Biochemist: The target is 2-amino-4-hydroxy-6-hydroxymethyldihydropteridine pyrophosphokinase from Nitrospinaceae: MPETIFIGLGSNLKQPAHNLYTAFVALSKIEGMYSPLLSPLYKTSPFGVQDQPDFINAIAQFQTTLEPRTVLNALLDIEIKMGRVRKEKWGPRLIDLDLLFFGDQTIDEDGLKVPHPGIAERDFVLIPMMDIAPDWIHPTYAKSISELVTQLDGTSTINRIESDR

The starting binder is a nanobody, numbered sequentially along its chain: QVQLQESGGGSVQPGGSLTLSCAASGYNYRIVFQGWFRQAPGKENEGVAAITGNGSSKTYADSVKGRFTISRDNAKDTVYLRMNSLKPEDTAIYYCASVYRPPSTGGYAIYWGQGTQVTVSS

Structure prediction before any mutation:
Amino acid sequence: MPETIFIGLGSNLKQPAHNLYTAFVALSKIEGMYSPLLSPLYKTSPFGVQDQPDFINAIAQFQTTLEPRTVLNALLDIEIKMGRVRKEKWGPRLIDLDLLFFGDQTIDEDGLKVPHPGIAERDFVLIPMMDIAPDWIHPTYAKSISELVTQLDGTSTINRIESDR
Amino acid sequence: QVQLQESGGGSVQPGGSLTLSCAASGYNYRIVFQGWFRQAPGKENEGVAAITGNGSSKTYADSVKGRFTISRDNAKDTVYLRMNSLKPEDTAIYYCASVYRPPSTGGYAIYWGQGTQVTVSS
């Protein structure tokens, strides 16, 4: 049976919005990944001076027939193929992809933690999820995304990026 | 329902040129990102060029930089791929993809075109 999954996308390098869309399209081409839906993009402005780049974040939703490890490996492969700002082995990546939820499963294995740790405190996950899945239940806390959003500490600086035409 | 229509494919000699177009039609949508992708026999799908809906950002695969140009006509909701200095390794089916906002959802969806064949041979 297909499972509903959520993937976090983040970038703050070069053309972050372009990177997120590129990754979303690549995800949609994976065999066994269906019904692609991407949340609106959100910008988080870091505190401090203007010389720090803002992060752009979004959440992608899919139906999948793949196993969780297979999905995780596909995410890592896309991150590698999109590359790094410098061709250094440990340089920053153009895109970060995180497996956030895999149905109602709870998994804690080598390099595979689902639900992703810390979701309940991350406005850059919860706020975009409100646009596409406000009623989704976090299996650990048995709370909806909308309930978890009400529990954020209220210091969020996240802003929705409106798409042009 | 949104539809994508690719056109402009065909056969050319090495060194030739083709312009592909991808016209979007349908009811109420906003396109935020469009790209061209290609698949040659026995090879993986490859991103060729992509452009944001407002035209502010463009990318190209290293294999086509300096030879291919992506552009948009926002009035016609059409994206173009001008392909110059074509080589036999450019032979592939070329697909257009559009990321767009349907009127009744909180997010963006993807539509893929049906593909158009480009053949470069002497």
């Amino acid at each position: 049976m297909p499972e509903t999954i959520f993937i976090g996308l983040g970038s703050n390098l070069k053309q972050p919005a372009h990177n997120l869309y590129t990754a979303f399209v690549a995800l949609s081409k994976i065999e066994g990944m269906y019904s692609p839906l991407l949340s609106p993009l959100y910008k988080t402005s870091p505190f401090g001076v203007q010389d720090q780049p803002d992060f752009i974040n979004a959440i992608a939703q899919f139906q999948t027939t793949l196993e969780p490890r297979t999905v995780l490996n596909a995410l890592l492969d896309i991150e590698i193929k999109m590359g790094r700002v410098r061709k250094e082995k440990w340089g920053p990546r153009l895109i970060d992809l995180d497996l956030l939820f895999f149905g109602d499963q709870t998994i804690d294995e080598d390099g595979l933690k689902v639900p992703h740790p810390g979701i309940a405190e991350r406005d850059f996950v919860l706020i975009p999820m409100m646009d596409i899945a406000p009623d989704w239940i976090h299996p650990t806390y048995a709370k909806s995304i909308s309930e978890l959003v009400t529990q954020l500490d209220g210091t969020s600086t996240i802003n929705r990026i409106e798409s042009d035409r | 329902q949104v539809q994508l229509q690719e056109s402009g494919g065909g056969s050319v000699q090495p060194g030739g040129s083709l312009t592909l177009s991808c016209a979007a039609s349908g009811y109420n949508y906003r396109i935020v990102f469009q790209g061209w992708f290609r698949q040659a026999p026995g090879k993986e799908n490859e991103g060729v060029a992509a452009i944001t809906g407002n035209g502010s950002s463009k990318t190209y695969a290293d294999s086509v930089k300096g030879r291919f140009t992506i552009s948009r006509d926002n009035a016609k909701d059409t994206v173009y791929l001008r392909m110059n200095s074509l080589k036999p390794e450019d032979t592939a089916i070329y697909y257009c993809a559009s990321v767009y906002r349907p009127p009744s959802t909180g997010g963006y969806a993807i539509y893929w075109g049906q593909g158009t064949q480009v053949t470069v041979s002497s």

Structural biologist: All structures and binding effects here are computed, and none is measured.

Biochemist: The first variant edits the binder's serine 57 to isoleucine, tyrosine 108 to histidine and alanine 109 to threonine. Beneficial, detrimental or neutral?

Structural biologist: Beneficial, by prediction, so it becomes the current lead. In CDR3, His108 keeps the backbone hydrogen bond to target Leu38 and trades a bond to target Ser163 for bonds to Tyr21 and the Leu38 and Ser39 backbone. The smaller polar ring may fit better there. In CDR2, Ile57 replaces hydrogen bonds to target Gln15 and His18 with packing, while binder Thr109 makes no lasting contact. No single edit can claim the gain.

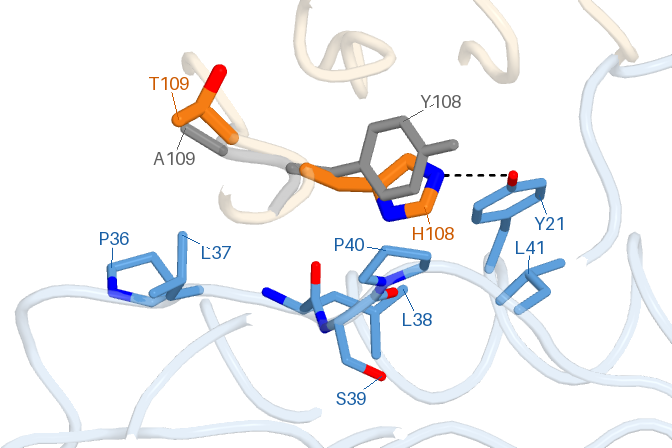
Tyrosine 108 to histidine and alanine 109 to threonine near target Tyr21 and Leu38, with old side chains gray, new ones orange and target residues blue. Dashes in these pictures mark polar contacts in a single prediction; the description keeps to bonds found in a majority of the models.

Biochemist: Does editing glycine 106 to aspartate and threonine 109 to valine strengthen binding?

Structural biologist: No, predicted binding gets weaker. In CDR3, Asp106 forms a salt bridge with target Arg160 but also presses against target Asp131, which glycine only grazed, so repulsion may outweigh the gain. Binder Val109 hardly reaches the target, and binder His108 loses its packing on target Leu41.

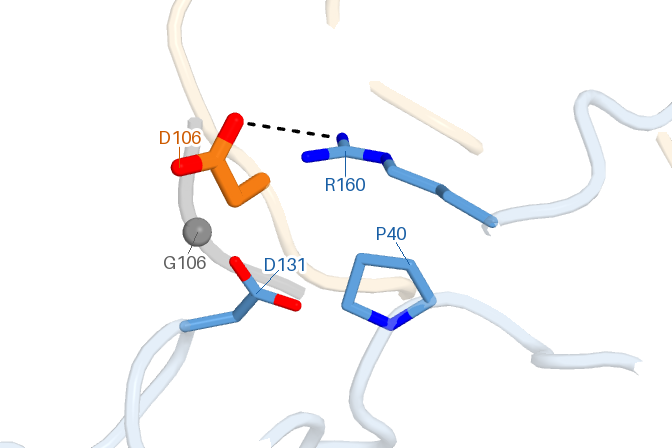
Glycine 106 to aspartate beside target Pro40, Asp131 and Arg160.

Biochemist: I need something at least as good as the current lead. Do phenylalanine 33 to tyrosine, glycine 106 to arginine and histidine 108 to asparagine clear that bar?

Structural biologist: No, the variant is predicted to fall far short. It has no reliable placement, so its contacts can't tell us why. In the lead, Phe33 of CDR1 lies against target His18, Tyr21, Thr22 and Val25, and binder His108 is extensively bonded, so two well-connected positions change at once.

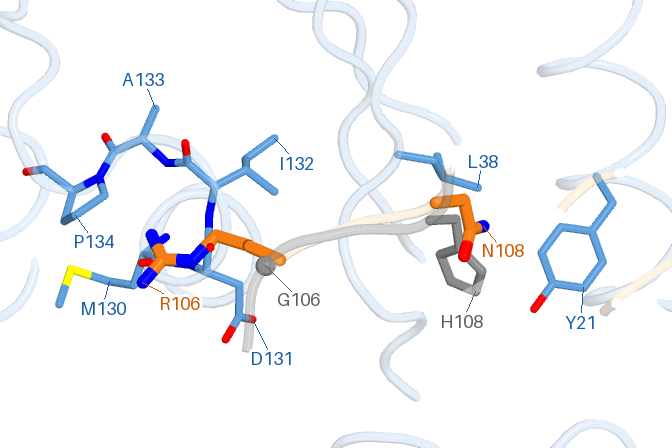
Histidine 108 to asparagine and glycine 106 to arginine, overlaid on the lead's pose near target Tyr21, Leu38 and Asp131.

Biochemist: Would you expect phenylalanine 33 to histidine, threonine 52 to asparagine and glycine 107 to arginine to help engagement?

Structural biologist: Yes, they should help, and all three enter the current lead. Binder Arg107 packs against target Leu37 and Ile132, which glycine only brushed; its long aliphatic stem plausibly covers these hydrophobic residues. Nearby, binder Thr105 gains a backbone hydrogen bond to target Arg160, although binder Arg101 now approaches that like charge. Binder His33 stays on the target helix but loses Val25, and binder Asn52 eases away from target His18. The edits' separate effects are unresolved.

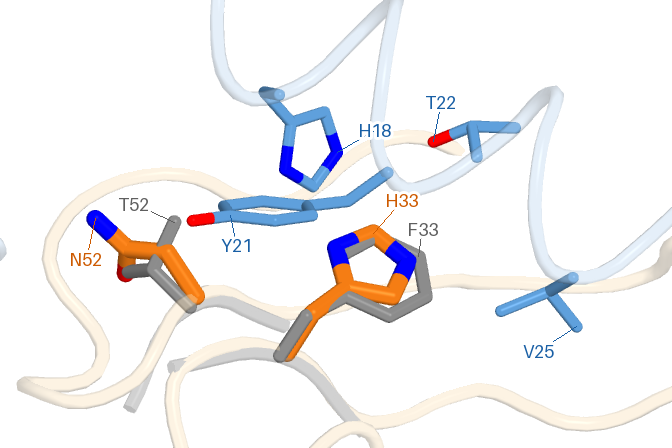
Phenylalanine 33 to histidine and threonine 52 to asparagine beside target His18, Tyr21, Thr22 and Val25.

Biochemist: How would you label tyrosine 29 to proline with glycine 106 to leucine?

Structural biologist: Strongly detrimental in the prediction, with no trustworthy complex to inspect. Binder Tyr29 has no stable target contact, but proline could distort CDR1. Binder Gly106 skims target Leu38, Ser39 and Pro40, where leucine might lack room. Both ideas are conjecture.

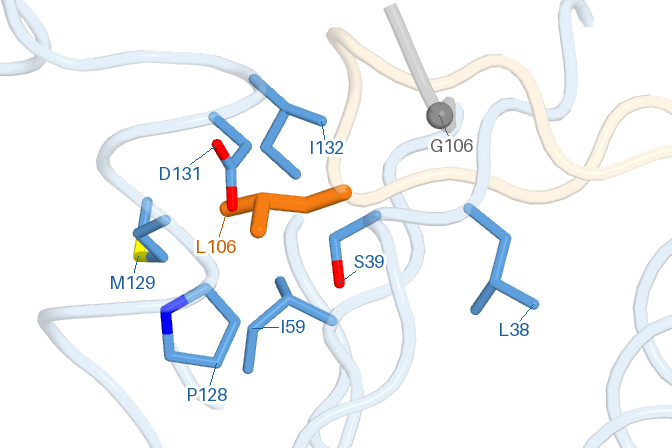
Glycine 106 to leucine, overlaid on the lead's pose near target Leu38, Ser39 and Ile132.

Biochemist: Is binding stronger with arginine 30 to phenylalanine and threonine 59 to valine?

Structural biologist: No, it is predicted to be much weaker, and the binder's position becomes uncertain. Valine resembles threonine in shape but lacks the hydroxyl, so losing the hydrogen bond from binder Thr59 to target His18 is one possible cause. Binder Arg30 only grazes the target's C-terminus, but its edit can't be excluded.

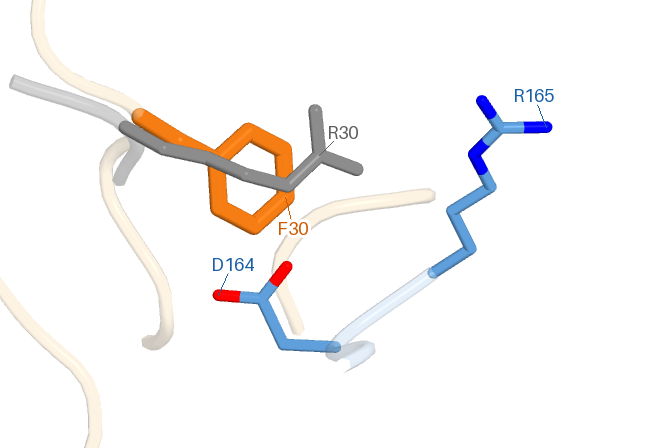
Arginine 30 to phenylalanine, overlaid on the lead's pose near target Asp164 and Arg165.

Biochemist: Does alanine 50 to serine with asparagine 52 to arginine at least match the current lead?

Structural biologist: No, it falls far below in the prediction, without a dependable binding geometry. Both original CDR2 residues sit at the fringe of target His18. A long, charged arginine may be hard to accommodate there, though no contacts confirm that.

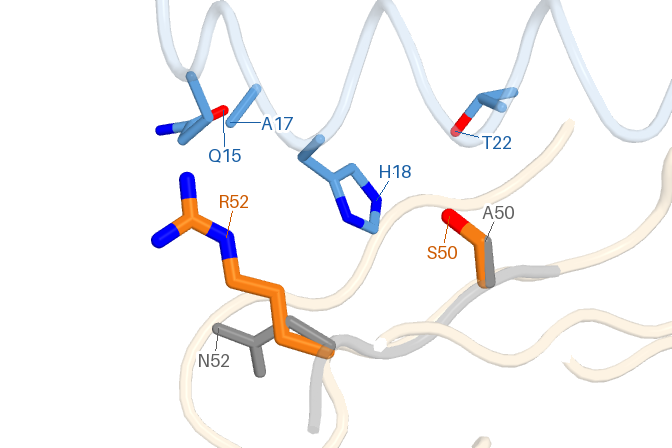
Asparagine 52 to arginine and alanine 50 to serine, overlaid on the lead's pose near target His18 and Thr22.

Biochemist: Should histidine 33 to leucine, isoleucine 57 to alanine and arginine 107 to phenylalanine help?

Structural biologist: No, they should hinder engagement greatly, and the contacts explain little of it. Binder Leu33 and Ala57 keep their predecessors' partners, and binder Phe107 adds target Pro40 and Asp131 to Leu37 and Ile132. The visible loss is binder Thr105's backbone hydrogen bond to target Arg160. Touching more residues doesn't guarantee a better design.

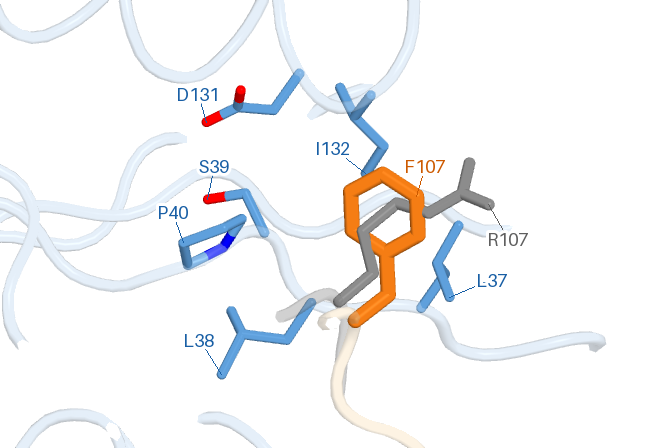
Arginine 107 to phenylalanine among target Leu37, Pro40, Asp131 and Ile132.

Biochemist: Choose a label for threonine 59 to asparagine with histidine 108 to leucine.

Structural biologist: Strongly detrimental, as modelled. The binder shifts, its Asn59 lets go of target His18, and its Leu108 merely brushes the target loop that histidine bonded to. Hydrogen bonds from binder Arg101 and Thr105 to target Glu162 and Arg160 also disappear. The likely problem is that CDR2 and CDR3 loosen together.

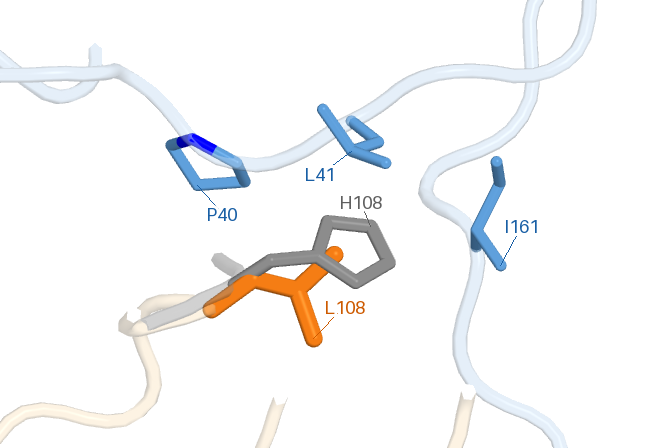
Histidine 108 to leucine near target Pro40, Leu41 and Ile161, with the old binder overlaid on the new pose.

Biochemist: Do asparagine 54 to arginine, glycine 106 to tyrosine and histidine 108 to phenylalanine strengthen binding?

Structural biologist: No, computed binding is far weaker, and no convincing arrangement emerges. Binder Asn54 is peripheral, and Phe108 would give up histidine's side-chain hydrogen bonds. Every variant replacing binder Gly106 has fared worse, suggesting that its small size or flexibility matters, though it never changes alone.

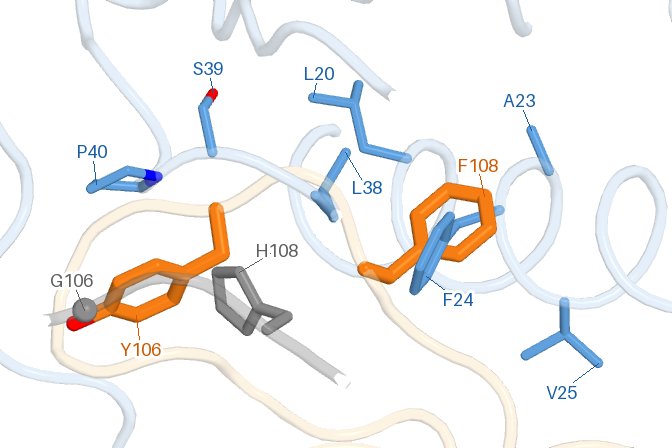
Histidine 108 to phenylalanine and glycine 106 to tyrosine, overlaid on the lead's pose near target Phe24, Leu38 and Pro40.

Biochemist: Does proline 102 to asparagine with isoleucine 110 to valine meet the current lead's standard?

Structural biologist: Yes, it is predicted to surpass it, and both CDR3 edits carry forward. Val110 keeps target Phe24 and Pro36 while releasing Val25 and Ser28. The binder's framework Trp112 now hydrogen-bonds to that serine, and binder Arg107 to the backbone of target Asp131. Binder position 102 has no persistent contact before or after. Valine may make room for the tryptophan, or removing proline may relax the loop.

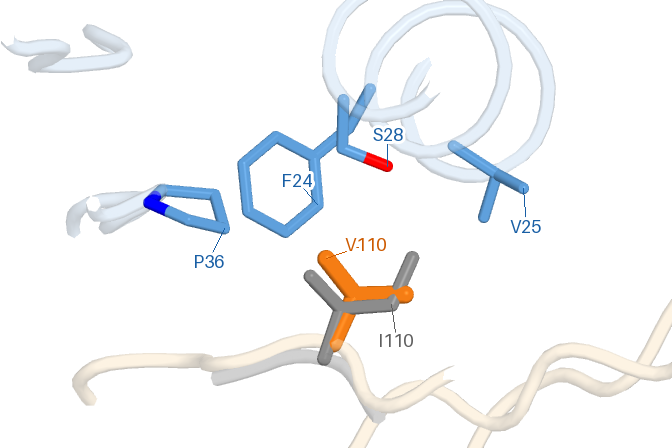
Isoleucine 110 to valine beside target Phe24, Val25, Ser28 and Pro36.

Biochemist: Would you expect help from serine 104 to glycine, arginine 107 to phenylalanine and histidine 108 to phenylalanine?

Structural biologist: No, predicted engagement is about the same, so the current lead stays. Binder Gly104 makes no lasting contact, and binder Phe107 trades the bond to target Asp131 for broader packing. Binder Phe108 loses hydrogen bonds to target Tyr21 and Ser39 but still packs there and keeps the backbone bond to Leu38. A ring and that backbone pairing may be what matters most. This also casts suspicion on the edits that accompanied these phenylalanines earlier.

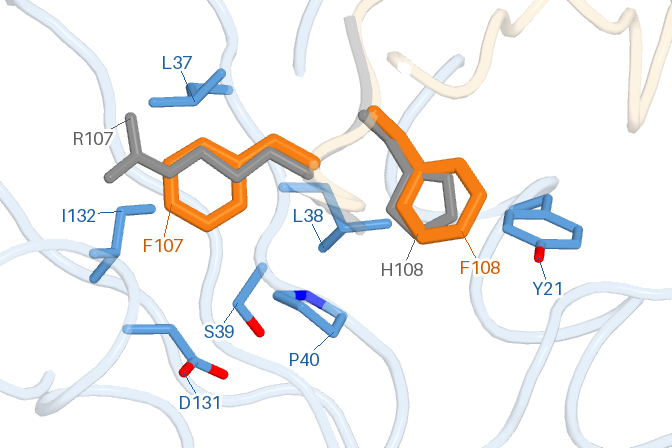
Histidine 108 and arginine 107, each edited to phenylalanine, near target Tyr21, Leu38 and Ile132.

Biochemist: Which label fits arginine 30 to lysine, asparagine 54 to leucine and valine 99 to threonine?

Structural biologist: Detrimental, by a large predicted margin, with no settled placement. Binder Arg30 and Asn54 hardly engage the target, whereas Val99 in CDR3 rests on target Tyr21 and Phe24. Putting a hydroxyl against those rings could be costly, though that edit isn't isolated.

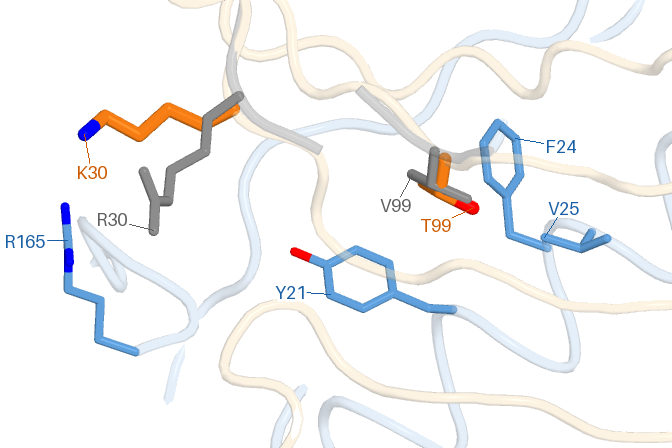
Valine 99 to threonine and arginine 30 to lysine, overlaid on the lead's pose near target Tyr21, Phe24 and Arg165.

Biochemist: Does binding strengthen with arginine 30 to isoleucine, isoleucine 57 to threonine and valine 99 to arginine?

Structural biologist: No, it is expected to weaken sharply, and the complex is too uncertain to read. A bulky charge at binder position 99 probably suits that aromatic patch poorly. However, binder Ile57's packing is also at stake, and every variant replacing binder Arg30 has fared badly too.

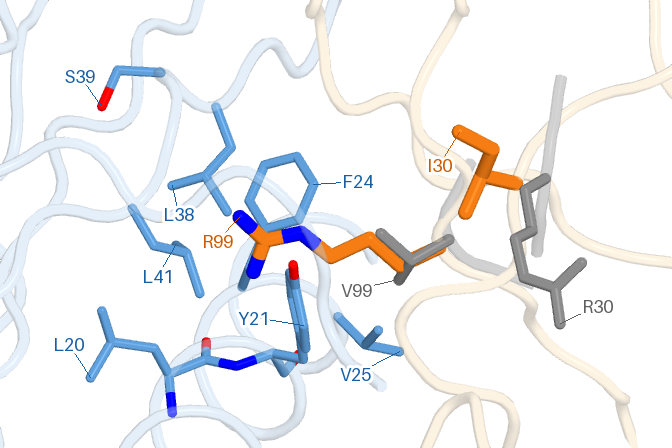
Valine 99 to arginine and arginine 30 to isoleucine, overlaid on the lead's pose near target Tyr21, Phe24 and Val25.

Biochemist: Is serine 104 to valine with threonine 109 to serine at least as good as the current lead?

Structural biologist: Yes, it roughly matches it in the prediction, without replacing it. Binder position 104 only skims target Arg160, and binder position 109 only skims target Phe24, before and after. Such marginal contact may explain the tolerance.

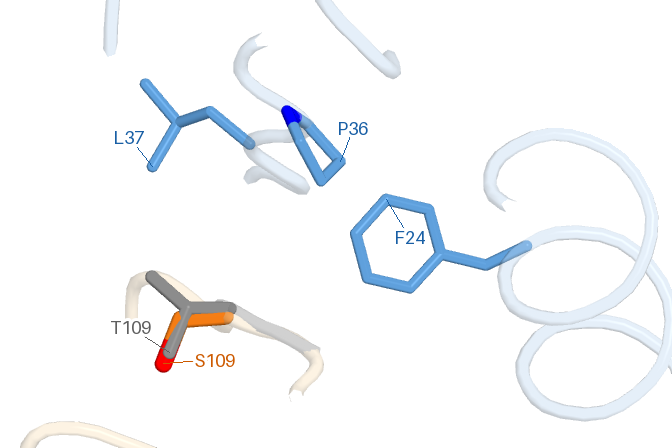
Threonine 109 to serine near target Phe24, Pro36 and Leu37.

Biochemist: Should isoleucine 51 to phenylalanine and valine 110 to phenylalanine help engagement?

Structural biologist: No, they should hinder it. Binder Phe110 reaches further, adding target Val25, Ser28 and Lys29, but binder Trp112 loses its packing on Val25 and its bond to Ser28. The larger ring seems to compete with its neighbor. Binder position 51 still only grazes target His18, though an effect within the nanobody is possible.

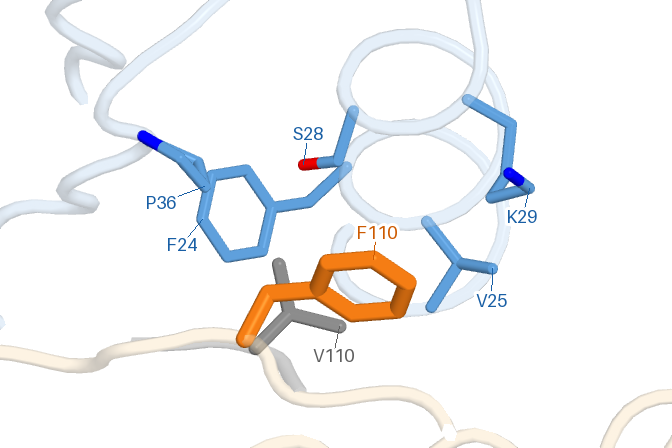
Valine 110 to phenylalanine beside target Phe24, Val25, Ser28, Lys29 and Pro36.

Biochemist: Which design is best overall?

Structural biologist: The current lead, predicted to be far better than the start. It carries His33, Asn52, Ile57, Asn102, Arg107, His108, Thr109 and Val110: QVQLQESGGGSVQPGGSLTLSCAASGYNYRIVHQGWFRQAPGKENEGVAAINGNGSIKTYADSVKGRFTISRDNAKDTVYLRMNSLKPEDTAIYYCASVYRNPSTGRHTVYWGQGTQVTVSS

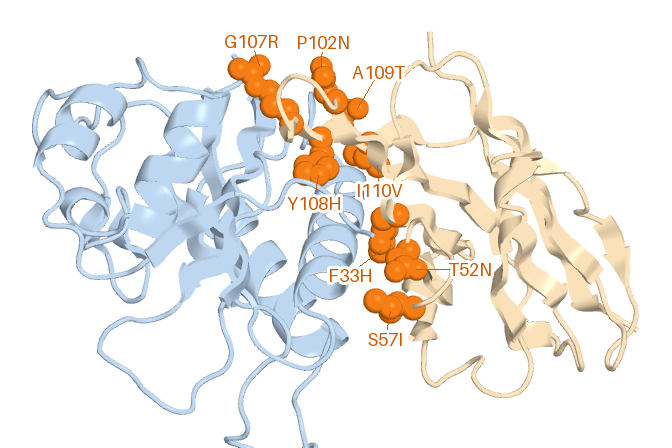
The final complex, with the target pale blue, the binder pale orange and side chains that differ from the start as orange spheres.

Biochemist: What does this target want from a binder?

Structural biologist: The predictions favor covering the target helix from His18 to Lys29 and the loop from Pro36 to Leu41. Around target His18, they favor the binder's His33 and Ile57 for packing and Thr59 for hydrogen bonding. Against target Phe24, they favor compact hydrophobic side chains at binder positions 99 and 110, leaving room for Trp112. Along the target loop, they favor a ring at binder position 108, with its backbone bonded to target Leu38, and a large side chain at binder position 107 over target Leu37 and Ile132.

They argue against replacing binder Gly106 or Thr59, putting polarity at 99 or adding bulk at 110, and suggest caution at binder Arg30. Since the edits all come in groups, each preference remains an inference.